# Mutating a minibinder against a nucleotidyl transferase domain-containing protein

The target is a nucleotidyl transferase domain-containing protein from Chloroflexota.

Target sequence: MIDSAVLLAAGRGKRQRPYTDVTPKPLLPVGGRPTLDYVLCAVRKAGVTRACLITHHLEEQIFAYVGDGARWGLSIRFAHQAALRGNGDALLSVPPDWRRAEPLLVAATDYVLEENALLELVQAHHRHPGAIVMSLKECPPEELTARSTVQVGPDGRVERIIEKPRPEEILSPYAASILFILPPPIWDYLARTPPSPRGEIEMQAAIDAMIRDGIPAFGVMQPAPREWTPPS

Starting binder: GYLITVSIRGKDGEIISFSDYDEDFSGPPPPPPDFPTTKYKVEVNGDEYDVYIFSASSDLSPEEREEREKKLKEKALKELE

Folding the sequences together gives this model.
Amino acid sequence: MIDSAVLLAAGRGKRQRPYTDVTPKPLLPVGGRPTLDYVLCAVRKAGVTRACLITHHLEEQIFAYVGDGARWGLSIRFAHQAALRGNGDALLSVPPDWRRAEPLLVAATDYVLEENALLELVQAHHRHPGAIVMSLKECPPEELTARSTVQVGPDGRVERIIEKPRPEEILSPYAASILFILPPPIWDYLARTPPSPRGEIEMQAAIDAMIRDGIPAFGVMQPAPREWTPPS
Amino acid sequence: GYLITVSIRGKDGEIISFSDYDEDFSGPPPPPPDFPTTKYKVEVNGDEYDVYIFSASSDLSPEEREEREKKLKEKALKELE
């Protein structure tokens, strides 16, 4: 059972400027709804009861929209990411009591998720207790250097993940969305993860280290999530 | 529809939030600049807190909105006592 989620809502949204100058990226509307609303609905559908939103840019608007989370059947609290040093640093910004000996769902908040997207990850977790579970998508080769590359072995296990790979590092057409179920060792691995060449603590680097140390990892093939686009 | 929230940030940076809302909240939040413009400090039992009040409404009168804000604020501050 996965009862807790950490939701990454701290990003500046530089690529979505000028819109993100006055509206945080998770609150940009798609289909008349803030993007975050789709994520929170999918989180509740997965059976999660409590979530921690990691915030920074225009966070007062996120507090105001989300409140205590009761509108989604969730108990929501917030934690501030002091410096925008990567998604692994964002995850480390949780309150200490969130670093439990239980698996954790982690999701970005700039995705327009199908309602069952996160439930599908929970179902995979039940088939592979103690494993890393990740959402995989097939991407054109030209997009992989801005995303990730994921190698899946002949037995169906994930063998490698590289965030923002150089072209020579590309292992496959598969990328991981920021939609994971992570077992408790993630906290120790994040604490020991050195900064990437971009100066960021990347969750994917911690995950790759866990895989190299023998922690099993499995992918769930899903359509690439839709994202906000400017009005035409 | 309407959404009113009160959020309180204490000395440790932790945030506690309360909501009063229409069950049908399918409408988007109102555009800036009326999004959340109310931020102030209160003192409760010798401790100082930042309080944020957000109100978005398409169907409340100004008087109804203020009354709901007041009640929610009172509920939120009582939790600090």

All structures here are computed, and each effect reflects a model's assessment of the interface rather than a measurement.

1. The binder mutation Pro32→Met leaves predicted affinity about the same. This loop proline has no consistent partner, whereas methionine rests against target Pro34 and Tyr65. The added contact brings no evident benefit, so the starting binder remains the baseline, the design on which further mutations are made.

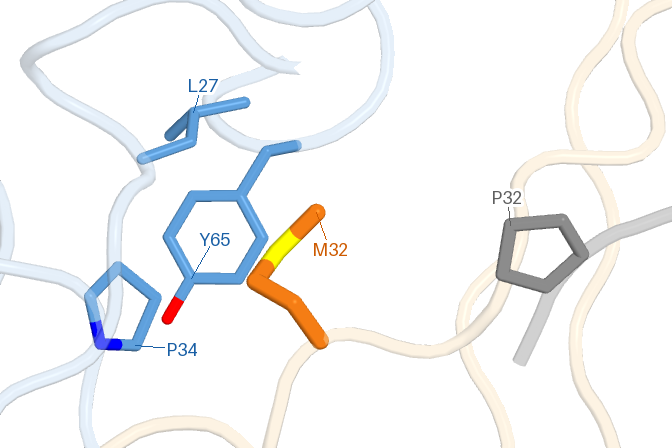
Pro32→Met near target Leu27, Pro34 and Tyr65, with the old binder overlaid on the new pose (old side chain gray, new orange, target residues blue). Throughout, dashed lines are the polar contacts of just the one model drawn; the discussion ignores those that don't recur across predictions.

2. Ser7→Met, in the binder's first strand, is expected to reduce affinity. Serine only grazes target Phe63, and with methionine the binder can no longer be placed reliably. There may be too little room for a long side chain here, and Ser7 stays.

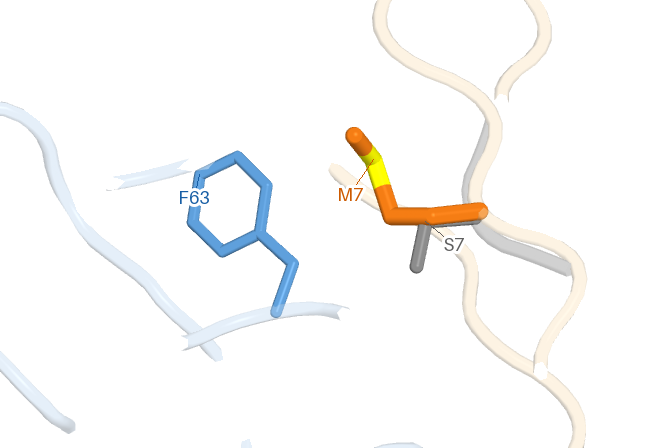
Ser7→Met beside target Phe63.

3. A design combining Ile15→Leu, Ser17→Ala, Phe18→Leu and Tyr52→Gly underperforms in silico. In the baseline's second strand, Ile15 lies against target Phe63 and Phe78, Ser17 meets target Gly67, and Phe18 brushes target Asp68. Tyr52, in the fourth strand, leans on target Glu60. The new binding geometry is uncertain. Glycine removes a contacting ring and tends to destabilize strands, but no single mutation can be blamed, and all are dropped.

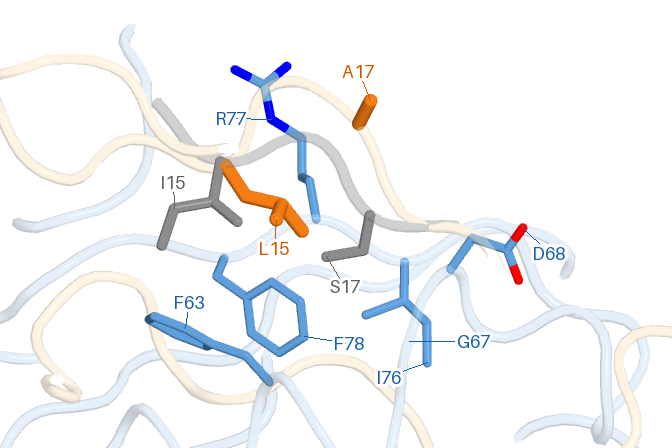
Ile15→Leu and Ser17→Ala overlaid on the earlier pose, near target Phe63, Gly67, Asp68 and Phe78.

4. With Ser7→Met, Glu14→Trp, Ile15→Trp and Phe54→Met together, predicted affinity is lower. These strand mutations remove the salt bridge from Glu14 to target Arg77 and alter side chains that meet target Phe63, Phe78 and Ala64. No dependable model of the complex emerges. Since Ser7→Met is unfavorable alone, the result says little about the others. The baseline stands.

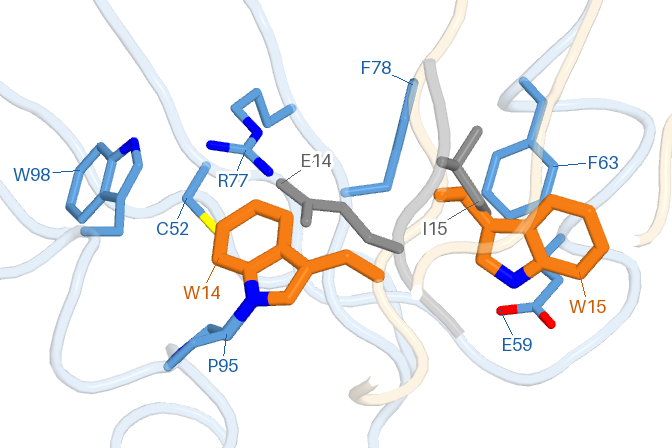
Glu14→Trp and Ile15→Trp among target residues including Phe63, Arg77, Phe78 and Pro95.

5. With Ile15→Thr, predicted affinity is higher. Threonine keeps isoleucine's packing against target Phe63 and Phe78, while the binder shifts and residue 15 forms a backbone-to-backbone hydrogen bond with Phe78, in a target strand. Both side chains are β-branched and suit a strand, but the smaller threonine may let the two backbones approach more closely. This design becomes the baseline.

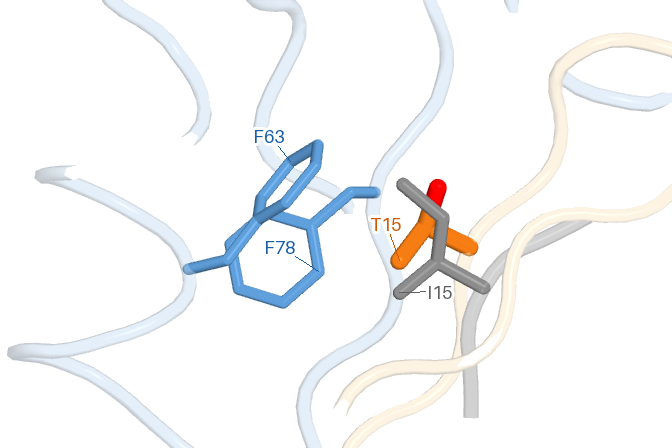
Ile15→Thr with target Phe63 and Phe78.

6. The predicted effect of Phe25→Ile, in a binder loop, is negative. Phenylalanine lies against target Arg71, whereas the isoleucine design has no trustworthy placement. The contacts alone do not establish why, and the mutation is discarded.

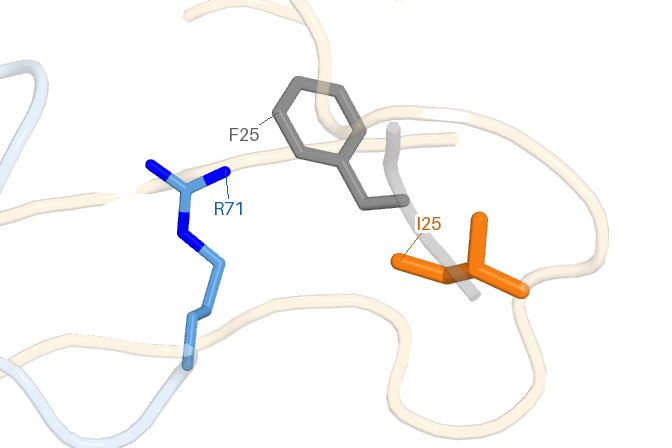
Phe25→Ile overlaid on the earlier pose, beside target Arg71.

7. Pro28→Val makes little difference to the modelled interaction. The loop proline's faint contact with target Tyr65 disappears. Elsewhere, binder Lys39 gains a salt bridge to target Glu60, and binder Leu3 loses its packing with target Tyr65. These changes may offset each other, and Pro28 is retained.

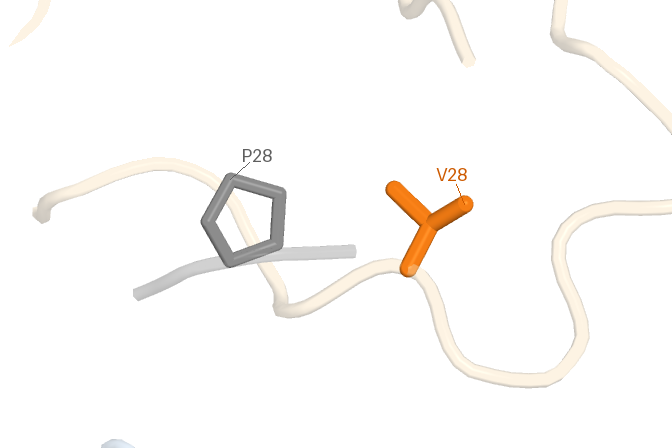
Pro28→Val with the old binder overlaid on the new pose and no target residue near enough to draw.

8. After Phe18→Arg, the modelled interaction gets weaker. Phenylalanine makes only glancing contact with target Asp68. Arginine could in principle pair with that carboxylate, but the complex is too uncertain to show a salt bridge or explain the loss. A nearby opposite charge does not guarantee a gain, and the baseline is unchanged.

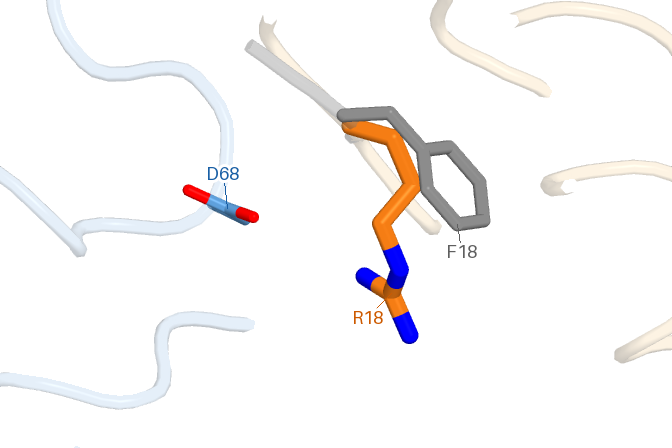
Phe18→Arg beside target Asp68.

9. Together, Leu3→Asp, Tyr21→Phe, Gly27→Met and Pro33→Glu give a far lower predicted affinity. In the baseline, Leu3 packs with target Tyr65 and Arg71, and Tyr21 with target Ala70 and Arg71, while loop residues Gly27 and Pro33 lack lasting contacts. The mutant cannot be positioned with confidence. Putting a charge at a packed strand position may be costly, as may changing the loop's flexibility, but these causes cannot be separated. None of the mutations is kept.

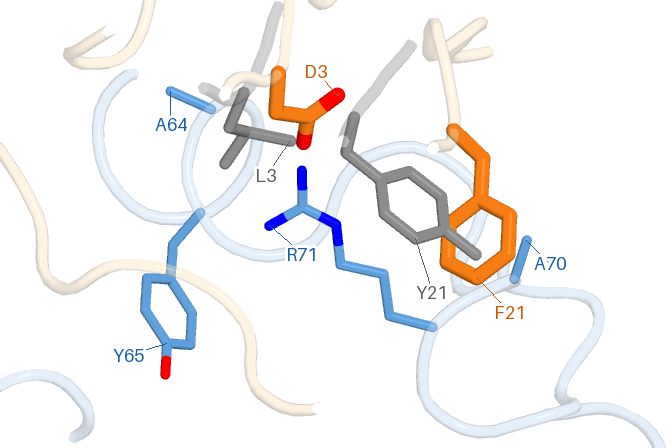
Leu3→Asp and Tyr21→Phe with target Ala64, Tyr65, Ala70 and Arg71.

10. Leu3→His performs about as well as the baseline in silico. Leucine's packing with target Tyr65 and Arg71 gives way to hydrogen bonds with that arginine and the backbone of target Ala64. This first-strand position appears to accept either kind of contact. Leucine stays.

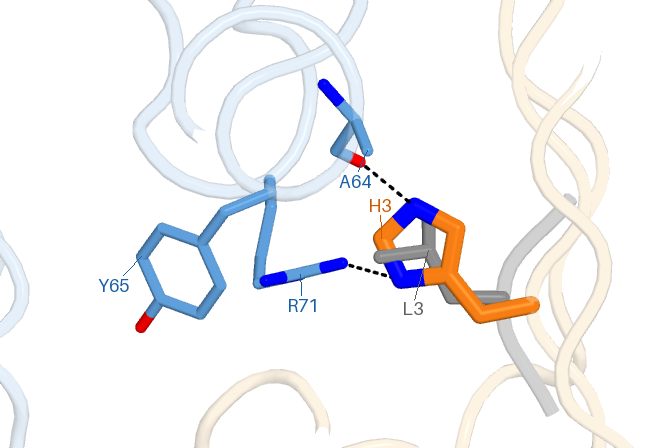
Leu3→His near target Ala64, Tyr65 and Arg71.

11. The predicted effect of Tyr52→Phe is roughly neutral. Either ring rests on target Glu60, suggesting that the hydroxyl contributes little. Binder Arg9 also loses its packing with target Phe63. The baseline keeps tyrosine.

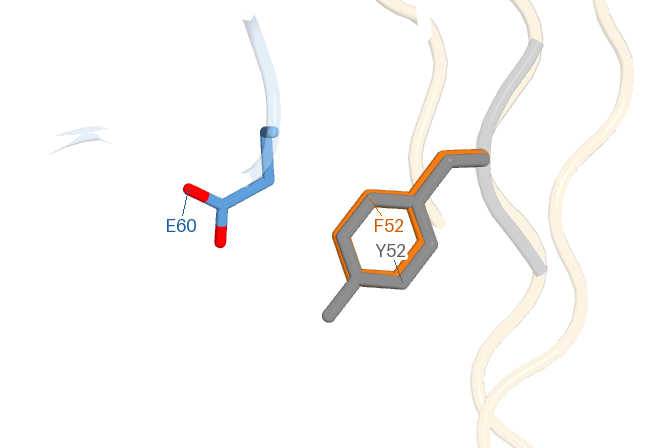
Tyr52→Phe beside target Glu60.

12. Phe25→Val is expected to leave affinity much as it is. Residue 25 loses contact with target Arg71, and binder Leu3 and Arg9 stop packing with target Tyr65 and Phe63, respectively. The ring therefore seems dispensable, although the contacts do not explain why valine is tolerated when isoleucine is not. This design is set aside.

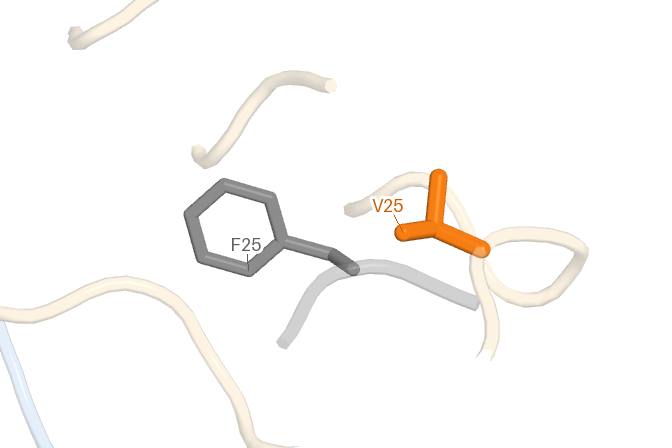
Phe25→Val with the old binder superimposed on the new pose and no target residue within drawing range.

13. Thr37→Val is expected to enhance affinity. The loop threonine has no stable target contact, whereas valine settles against target Glu60. Binder Leu3 meanwhile loses its packing with target Tyr65. Replacing a hydroxyl with a methyl preserves the side chain's shape and plausibly suits the nonpolar stem of glutamate. Val37 joins Thr15 in the baseline.

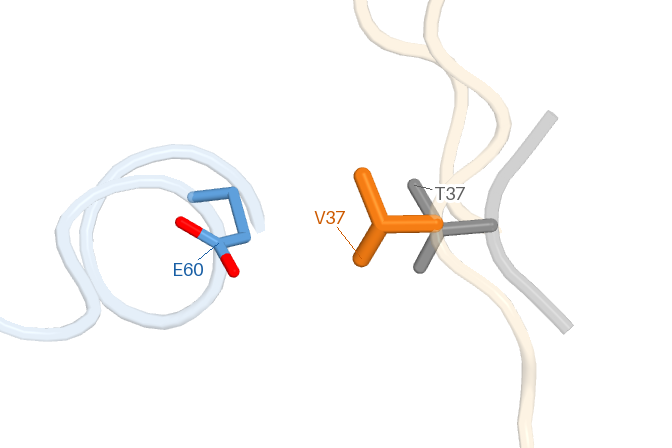
Thr37→Val beside target Glu60.

14. With Ser19→Thr, the modelled interaction gets stronger. This second-strand serine only skims target loop residues Gly67 and Asp68. Threonine hydrogen-bonds with Asp68, engaging the backbone and side chain of both residues, and binder Leu3 gains packing with target Arg71. Serine also has a hydroxyl, so the advantage may come from β-branching that holds the strand and hydroxyl in a suitable orientation. Thr19 is carried forward.

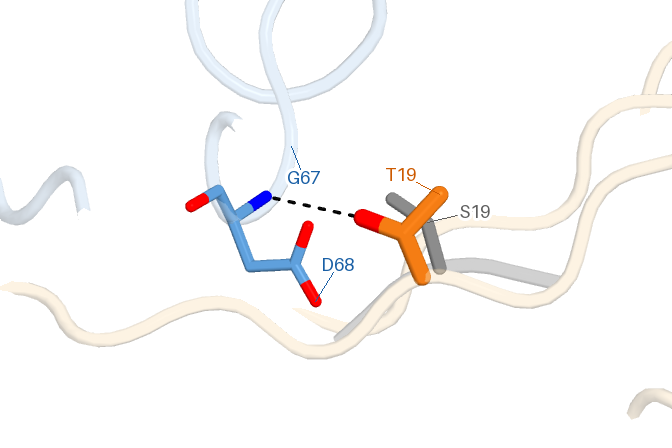
Ser19→Thr with target Gly67 and Asp68.

15. A design combining Glu14→Ile, Phe18→Trp, Phe25→Val and Pro29→Glu outperforms the baseline in silico. Residue 14 gives up its salt bridge to target Arg77, keeps its packing with target Pro95 and adds target Ala79. Trp18, like phenylalanine, only brushes target Asp68, and residue 25 loses what is by now a faint contact with target Arg71. Residue 29 trades packing with target Tyr65 for a light touch on target Pro34. The nonpolar fit of Ile14 is a plausible contributor, but no design isolates it. All four mutations are kept.

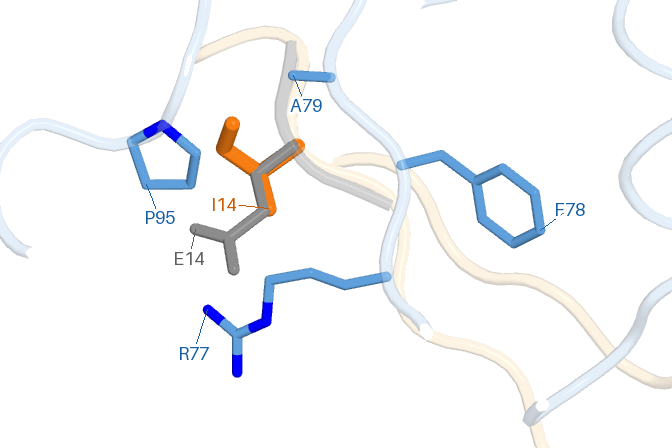
Glu14→Ile with target Arg77, Phe78, Ala79 and Pro95.

Design 15 is the best overall, with a confidently modelled interface and far higher predicted affinity than the starting binder. It carries Glu14→Ile, Ile15→Thr, Phe18→Trp, Ser19→Thr, Phe25→Val, Pro29→Glu and Thr37→Val.

Final binder: GYLITVSIRGKDGITISWTDYDEDVSGPEPPPPDFPVTKYKVEVNGDEYDVYIFSASSDLSPEEREEREKKLKEKALKELE

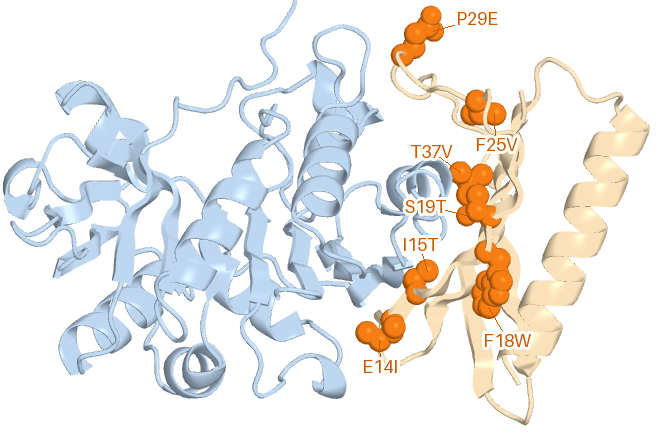
The final complex, with the target pale blue, the binder pale orange and side chains that differ from the start as orange spheres.

The predictions favor a binder whose second strand is hydrogen-bonded to the target at two sites. At one, binder Gly13 and Thr15 pair with the backbone of target His80 and Phe78, with nonpolar Ile14 between them. At the other, binder Thr19 engages target Asp68. Threonine is preferred to isoleucine at 15 and to serine at 19.

Along the target helix, the predictions favor valine over threonine at binder position 37 and accept either tyrosine or phenylalanine at 52, both positions facing target Glu60. In the final model, binder Thr5, Phe35 and Phe54 surround target Ala64, binder Arg9 forms a salt bridge with target Glu59, and binder Leu3 and Tyr21 meet target Arg71. Binder position 7 fares better as a small serine beside target Phe63. The single mutations to avoid, on these predictions, are Ser7→Met, Phe18→Arg and Phe25→Ile, while Leu3→Asp and Tyr52→Gly are suspect only as parts of unfavorable combinations.